# Side-chain changes in a minibinder against a NifU domain protein

The target was the NIF system FeS cluster assembly NifU C-terminal domain-containing protein from Chloroflexota.

Target sequence: MGDQAPQFSTEEQIRALIEQLSAYIETYHGGSVDFVAFDGKVVQVRLGGACLGCPLSPVTLKGWVEGTVRQFFPDVTVEAVEVAPGGASL

Starting binder sequence: SALLRKRAKVVLIAAQMLAQKLRKNYPKIAKHLPRIVRLLLKGKKGMAEAEALMREISPEMPELGKKNPNLFPLAVNTMQRAAQVGAAMHN

In silico complex, binder last:
Amino acid sequence: MGDQAPQFSTEEQIRALIEQLSAYIETYHGGSVDFVAFDGKVVQVRLGGACLGCPLSPVTLKGWVEGTVRQFFPDVTVEAVEVAPGGASL
Amino acid sequence: SALLRKRAKVVLIAAQMLAQKLRKNYPKIAKHLPRIVRLLLKGKKGMAEAEALMREISPEMPELGKKNPNLFPLAVNTMQRAAQVGAAMHN
Repeated sequence: MGDQAPQFSTEEQIRALIEQLSAYIETYHGGSVDFVAFDGKVVQVRLGGACLGCPLSPVTLKGWVEGTVRQFFPDVTVEAVEVAPGGASL
Repeated sequence: SALLRKRAKVVLIAAQMLAQKLRKNYPKIAKHLPRIVRLLLKGKKGMAEAEALMREISPEMPELGKKNPNLFPLAVNTMQRAAQVGAAMHN
């Protein structure tokens, strides 16, 4: 019916995707994406370093991360969480 | 270390996911990507063979970049992260 992931949990696979996307963003835009939590439906991530040097807005970056995850898991959504200072992004 | 071995597992997971996803339309990438990642994880010892396999997938990479703006960065950065982890583990 659906295609299988071999022997890795969904959370492990999502962490792997997030880590690889963060490597790109760190290299080319100076930002970061960090996995925070996954509850089976929603992935929470923390976006960092996006204030300067990154052409993507936080909303666009979140959408890109979500679009990539949904290539593999169509029912999963991604939300950015705010973090105290350095995380008081406004 | 245990942290680096965990990171090595993470890049291998991503490589396998990509190979499965790309098999139909990007057969060279799908065929070689998991092995490229395993070789990069060996650090200097795997670099020459990894680079040879990277040349084998190179013809498919431009079209992947045009048609799959989500999957192209994922593929490139999976290889980049594998190289970083391999260097930290072995160099």

All structures and binding outcomes described here are computed predictions, not measurements.

## 1. I13→Q

I13, on binder helix 1, rested against target F8, Q13 and A16. Changing it to glutamine was predicted to be deleterious relative to the starting design. The variant could not be placed reliably on the target, so its contacts were unknown. A polar amide probably suited this patch less well than a branched hydrocarbon.

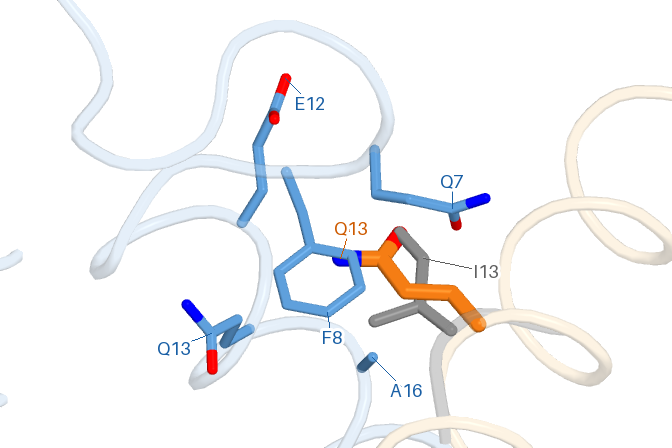
Binder I13→Q near target F8, Q13 and A16, with the old side chain gray, the new one orange and target residues blue. In every panel, a dashed line is a polar contact in that particular model; the description keeps to bonds found in a majority of the models.

## 2. I13→D

The same binder isoleucine, with its contacts to target F8, Q13 and A16, became aspartate. This variant scored far below the starting design and had no dependable binding geometry. Aspartate is short and costly to strip of water, which may explain why it fared even worse than uncharged glutamine.

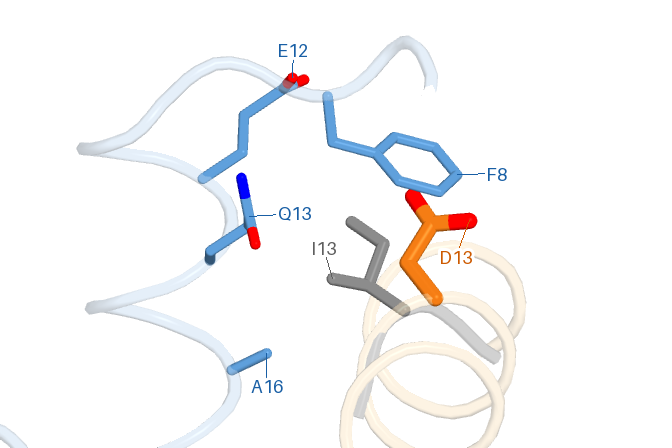
Binder I13→D, overlaid on the earlier design's pose, near target F8, Q13 and A16.

## 3. Q20→E

Binder Q20, on helix 1, had no consistent contact with the target. Its change to glutamate was predicted to be neutral. The new side chain found no lasting partner either, so the added charge presumably lay too far from the interface to matter.

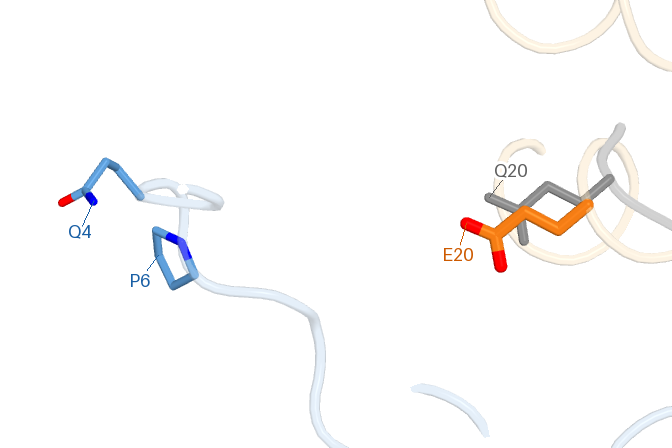
Binder Q20→E, shown with target Q4 and P6.

## 4. K9→Y

Tyrosine replaced K9 of binder helix 1, which had formed a salt bridge with target E12. The variant scored about level with the starting design and was not kept. The ring lay against target F8, suggesting that aromatic packing roughly made up for the lost charge pair.

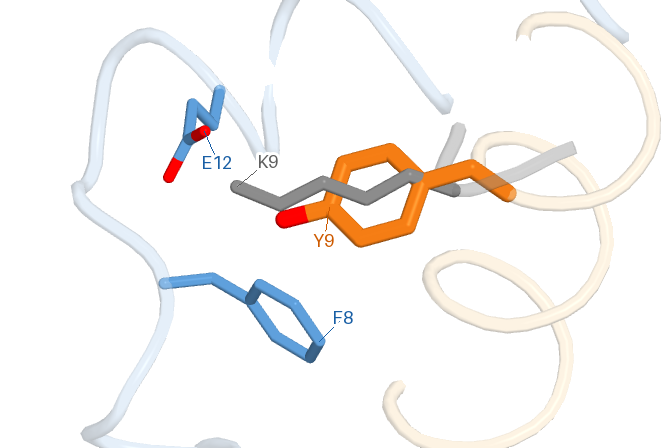
Binder K9→Y beside target F8 and E12.

## 5. K9→N and M17→V

Two residues of binder helix 1 were shortened: K9, the partner of target E12, and M17, which reached target Q13, L17, F72 and F73. The result was expected to be a weaker binder, leaving the starting design as the current lead. Its placement on the target was uncertain. Valine may have lacked the reach for this largely hydrophobic pocket, but asparagine also removed a charge, and the effects could not be separated.

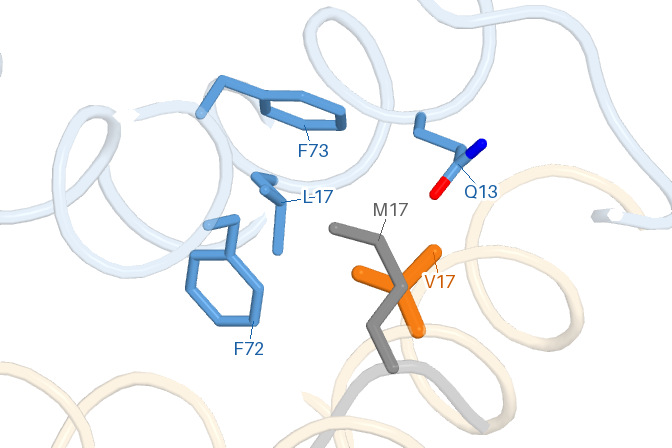
Binder M17→V among target Q13, L17, F72 and F73.

## 6. V10→E

V10, on binder helix 1, touched target A16 and E19. The change to glutamate was predicted to be beneficial, and this variant became the current lead. Binder E10 kept both contacts, despite bringing a negative charge near target E19. Binder R7 now also lay against E19, while binder K6 approached the similarly charged target R15. The R7 contact may have helped, but the contacts did not clearly explain the gain.

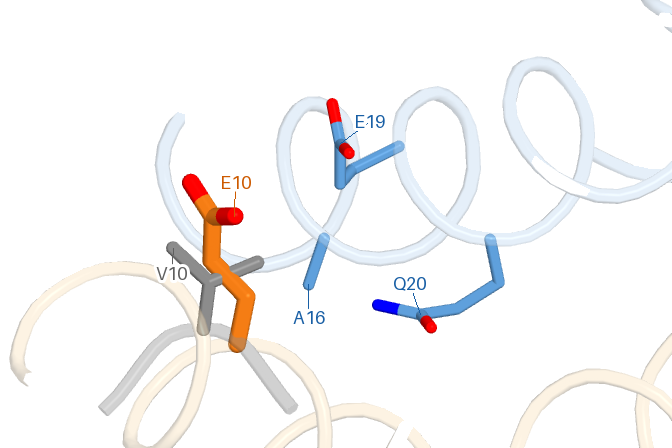
Binder V10→E near target A16, E19 and Q20.

## 7. R7→K and E10→V

Binder R7, on helix 1, lay along target E19 and formed a salt bridge with it. It became lysine, while binder E10, beside target A16 and E19, returned to valine. The pair scored below the current lead. Valine retained the local packing, but lysine made no persistent contact. Losing the salt bridge was a plausible cost, although undoing the previous change could alone have accounted for the drop.

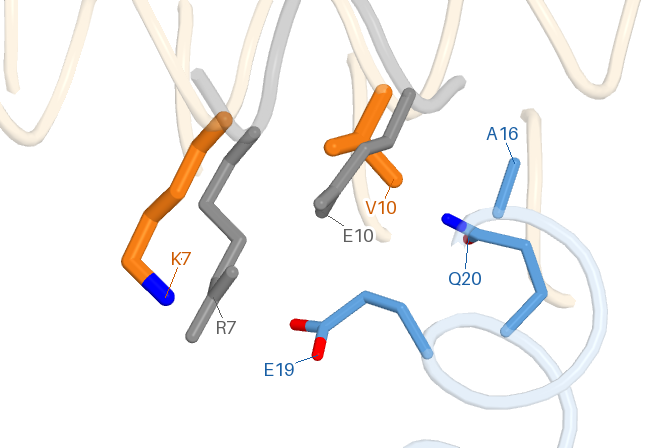
Binder R7→K and E10→V with target A16, E19 and Q20.

## 8. K6→R and V11→A

On binder helix 1, K6 sat near the positive target R15, and V11 only grazed target Q20. With arginine and alanine in their places, the variant scored above the current lead, and both changes were carried forward.

Binder R6 had no regular partner here, and A11 still only brushed target Q20. Elsewhere, binder E10 traded packing on target E19 for a backbone hydrogen bond with target Q20, binder N77 met that same glutamine, and binder R81 gained a salt bridge to target E26. Alanine favors helices more than valine does and may have let the binder settle differently, but neither change was tested alone.

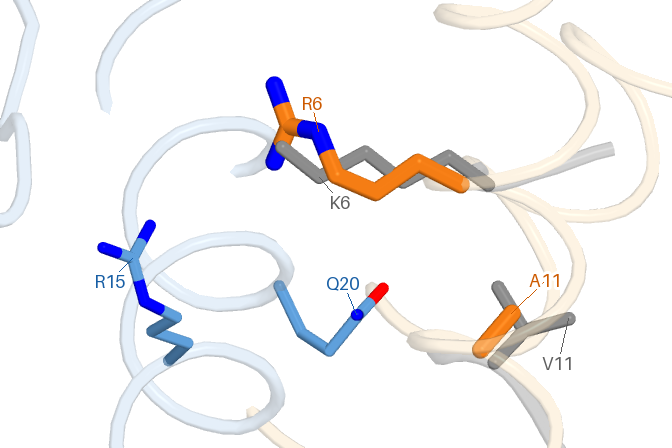
Binder K6→R and V11→A with target R15 and Q20.

## 9. K21→V

K21, on binder helix 1, donated a hydrogen bond to the backbone of target Q71 and leaned on F72. Valine here was predicted to be neutral and was not adopted. It kept the F72 contact without the hydrogen bond, which suggested that this bond contributed little.

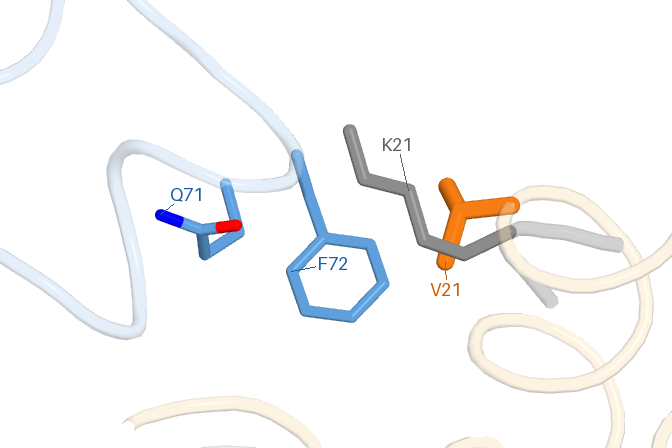
Binder K21→V beside target Q71 and F72.

## 10. E10→M and I13→K

Methionine replaced binder E10, which lay by target A16, E19 and Q20, and lysine replaced binder I13, which touched target F8, Q13 and A16. A much weaker binder was expected from this combination. No trustworthy bound arrangement emerged. A penalty for charge at binder position 13 would fit the earlier variants, though methionine may have shared the blame.

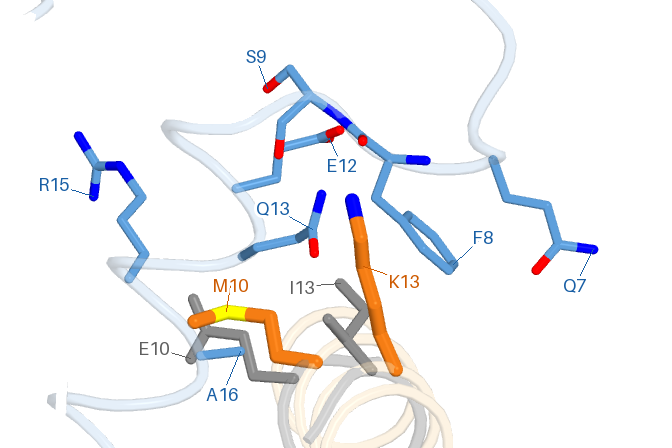
Binder E10→M and I13→K, overlaid on the earlier design's pose, near target F8, Q13, R15 and A16.

## 11. K21→L

Binder K21, hydrogen-bonded to target Q71 and touching F72, was next changed to leucine. This variant scored about the same as the current lead, which stayed in place. Leucine packed against both target residues, so nonpolar contact apparently served as well as lysine's mixed interactions.

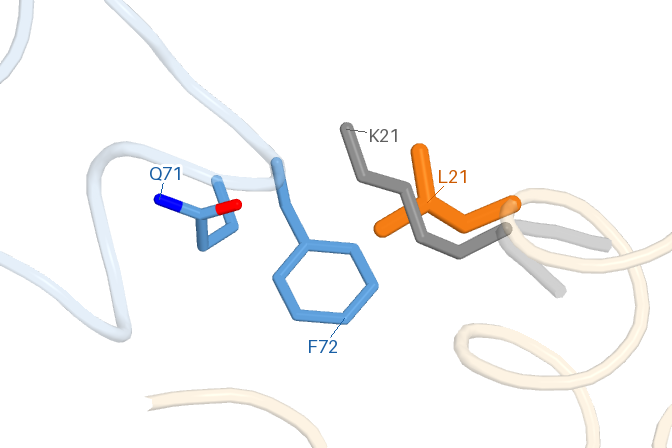
Binder K21→L beside target Q71 and F72.

## 12. R81→F

R81, on binder helix 4, formed salt bridges with target E19 and E26 and touched A23. Phenylalanine in its place was predicted to be deleterious. The ring met target Q20 and A23 but could not pair with either glutamate. This acidic stretch of the target seemed to favor a positive charge over hydrophobic bulk.

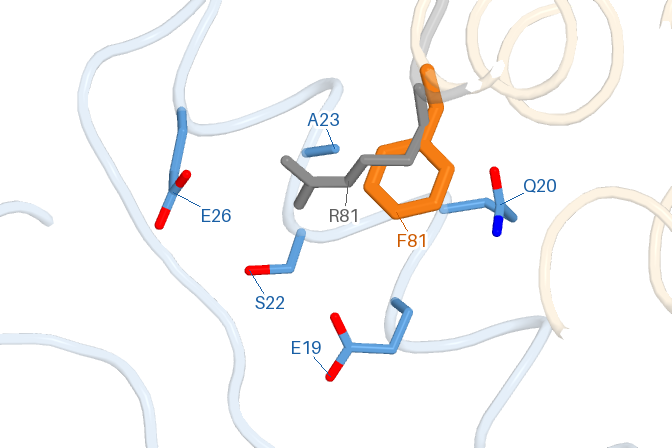
Binder R81→F near target E19, Q20, A23 and E26.

## 13. A14→Q

The small A14 of binder helix 1, lying against target Q20, was enlarged to glutamine. The variant scored far below the current lead. Glutamine still touched target Q20, but binder E10, L74 and N77 all lost their contacts with that residue. New contacts, including binder L74 with target L21, evidently did not compensate. The longer side chain probably crowded a spot where both binder helices met the target.

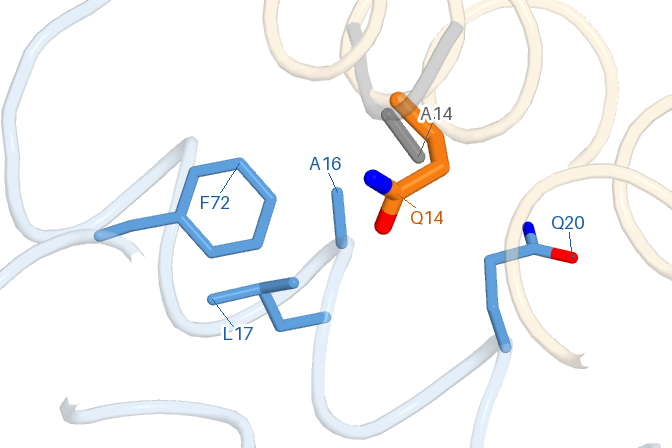
Binder A14→Q among target A16, L17, Q20 and F72.

## 14. N77→G

N77, on binder helix 4, rested on target Q20 and Y24. With glycine there, the design was expected to be a stronger binder, and it became the current lead. Glycine only skimmed target Q20, A23 and Y24, but binder P73 gained packing on target Y24, binder L74 on target T68, and binder E10 on target R15. Although glycine usually destabilizes helices, removing the side chain may have allowed a closer fit.

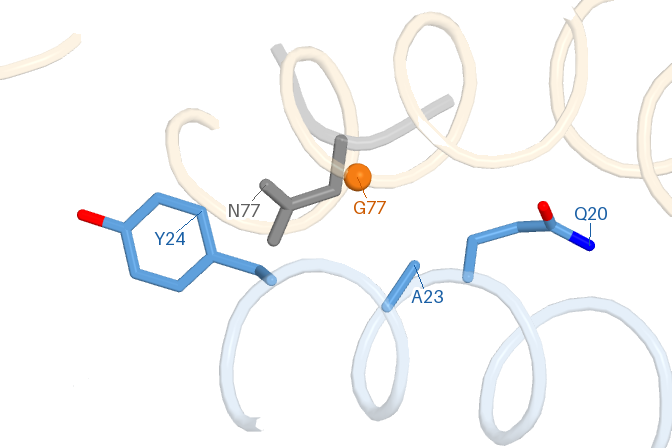
Binder N77→G facing target Q20, A23 and Y24.

## 15. V76→L

V76, on binder helix 4, touched target Y24. Lengthening it to leucine was predicted to be neutral, so valine stayed. Leucine kept that contact, and binder P69 gained a backbone hydrogen bond with target W64. Either aliphatic side chain appeared sufficient against the tyrosine.

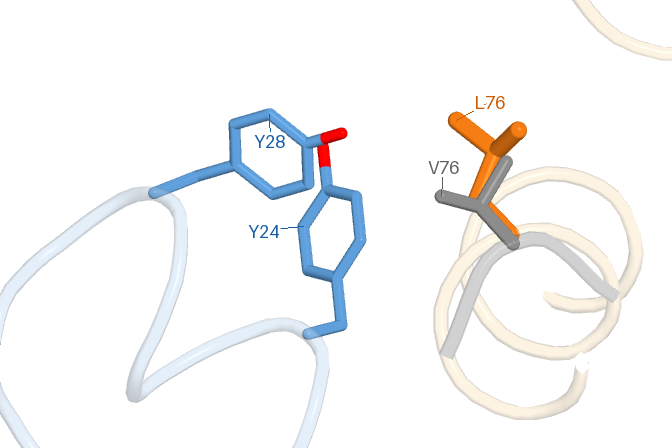
Binder V76→L near target Y24 and Y28.

## 16. K21→F

In the current lead, binder K21 contacted target Q71 and F72 and hydrogen-bonded to the Q71 backbone. The change to phenylalanine was predicted to be strongly deleterious. The ring touched F72 and some new packing appeared elsewhere, but binder R7 lost its salt bridge to target E19, and binder E10 lost its contacts with target R15 and Q20. Since valine and leucine had given up the hydrogen bond harmlessly in an earlier lead, the likelier cause was a bulky ring displacing helix 1.

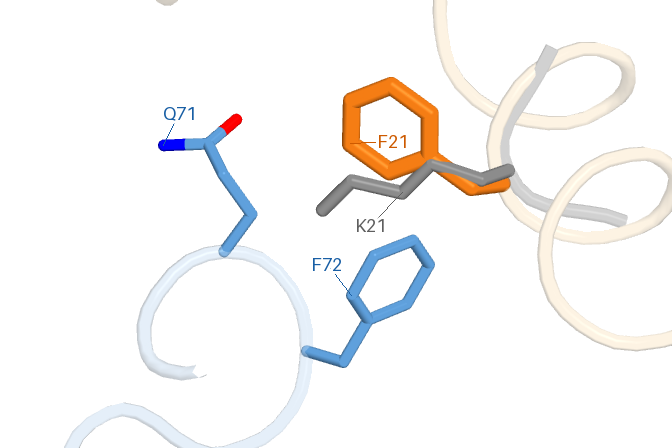
Binder K21→F beside target Q71 and F72.

## The resulting design and the target's preferences

Variant 14 was the best overall. It carried K6→R, V10→E, V11→A and N77→G, scored far above the starting design, and had a confidently predicted interface.

Final binder sequence: SALLRRRAKEALIAAQMLAQKLRKNYPKIAKHLPRIVRLLLKGKKGMAEAEALMREISPEMPELGKKNPNLFPLAVGTMQRAAQVGAAMHN

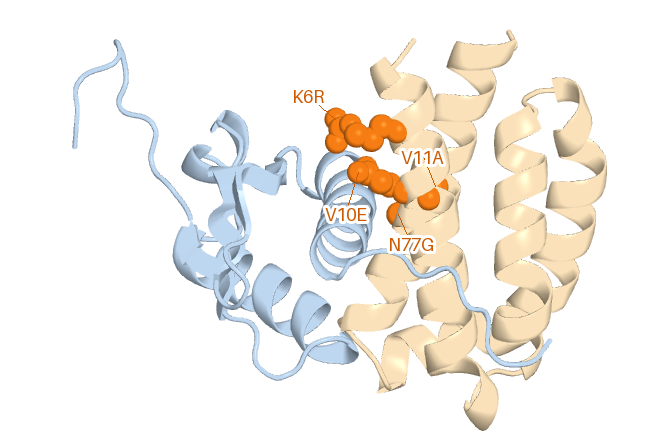
The final complex, with the target pale blue, the binder pale orange and side chains that differ from the start as orange spheres.

The predictions favored a hydrophobic center built from binder helices 1 and 4. Binder I13 covered target F8 and A16, binder M17 and L74 met target L17 and F72, and binder P73 lay against target Y24 and W64. The case for a nonpolar side chain was clearest at I13, because M17 was changed only in a pair and the others were never varied.

Around that center, the predictions favored complementary charges, notably binder R81 facing target E19 and E26 and, less certainly, binder R7 facing E19. Charge alone was an imperfect guide: binder E10 was preferred to valine despite nearby target E19, and binder R6 ended up close to target R15. Near target Q20, small side chains did best, with alanine at binder position 14 and glycine at 77.

Other binder positions allowed some freedom: lysine or tyrosine at 9, valine or leucine at 76, and lysine, valine or leucine at 21. The predictions argued against polar or charged residues at binder position 13, a longer side chain at 14, an aromatic ring at 21, and trading the positive charge at 81 for hydrophobic bulk.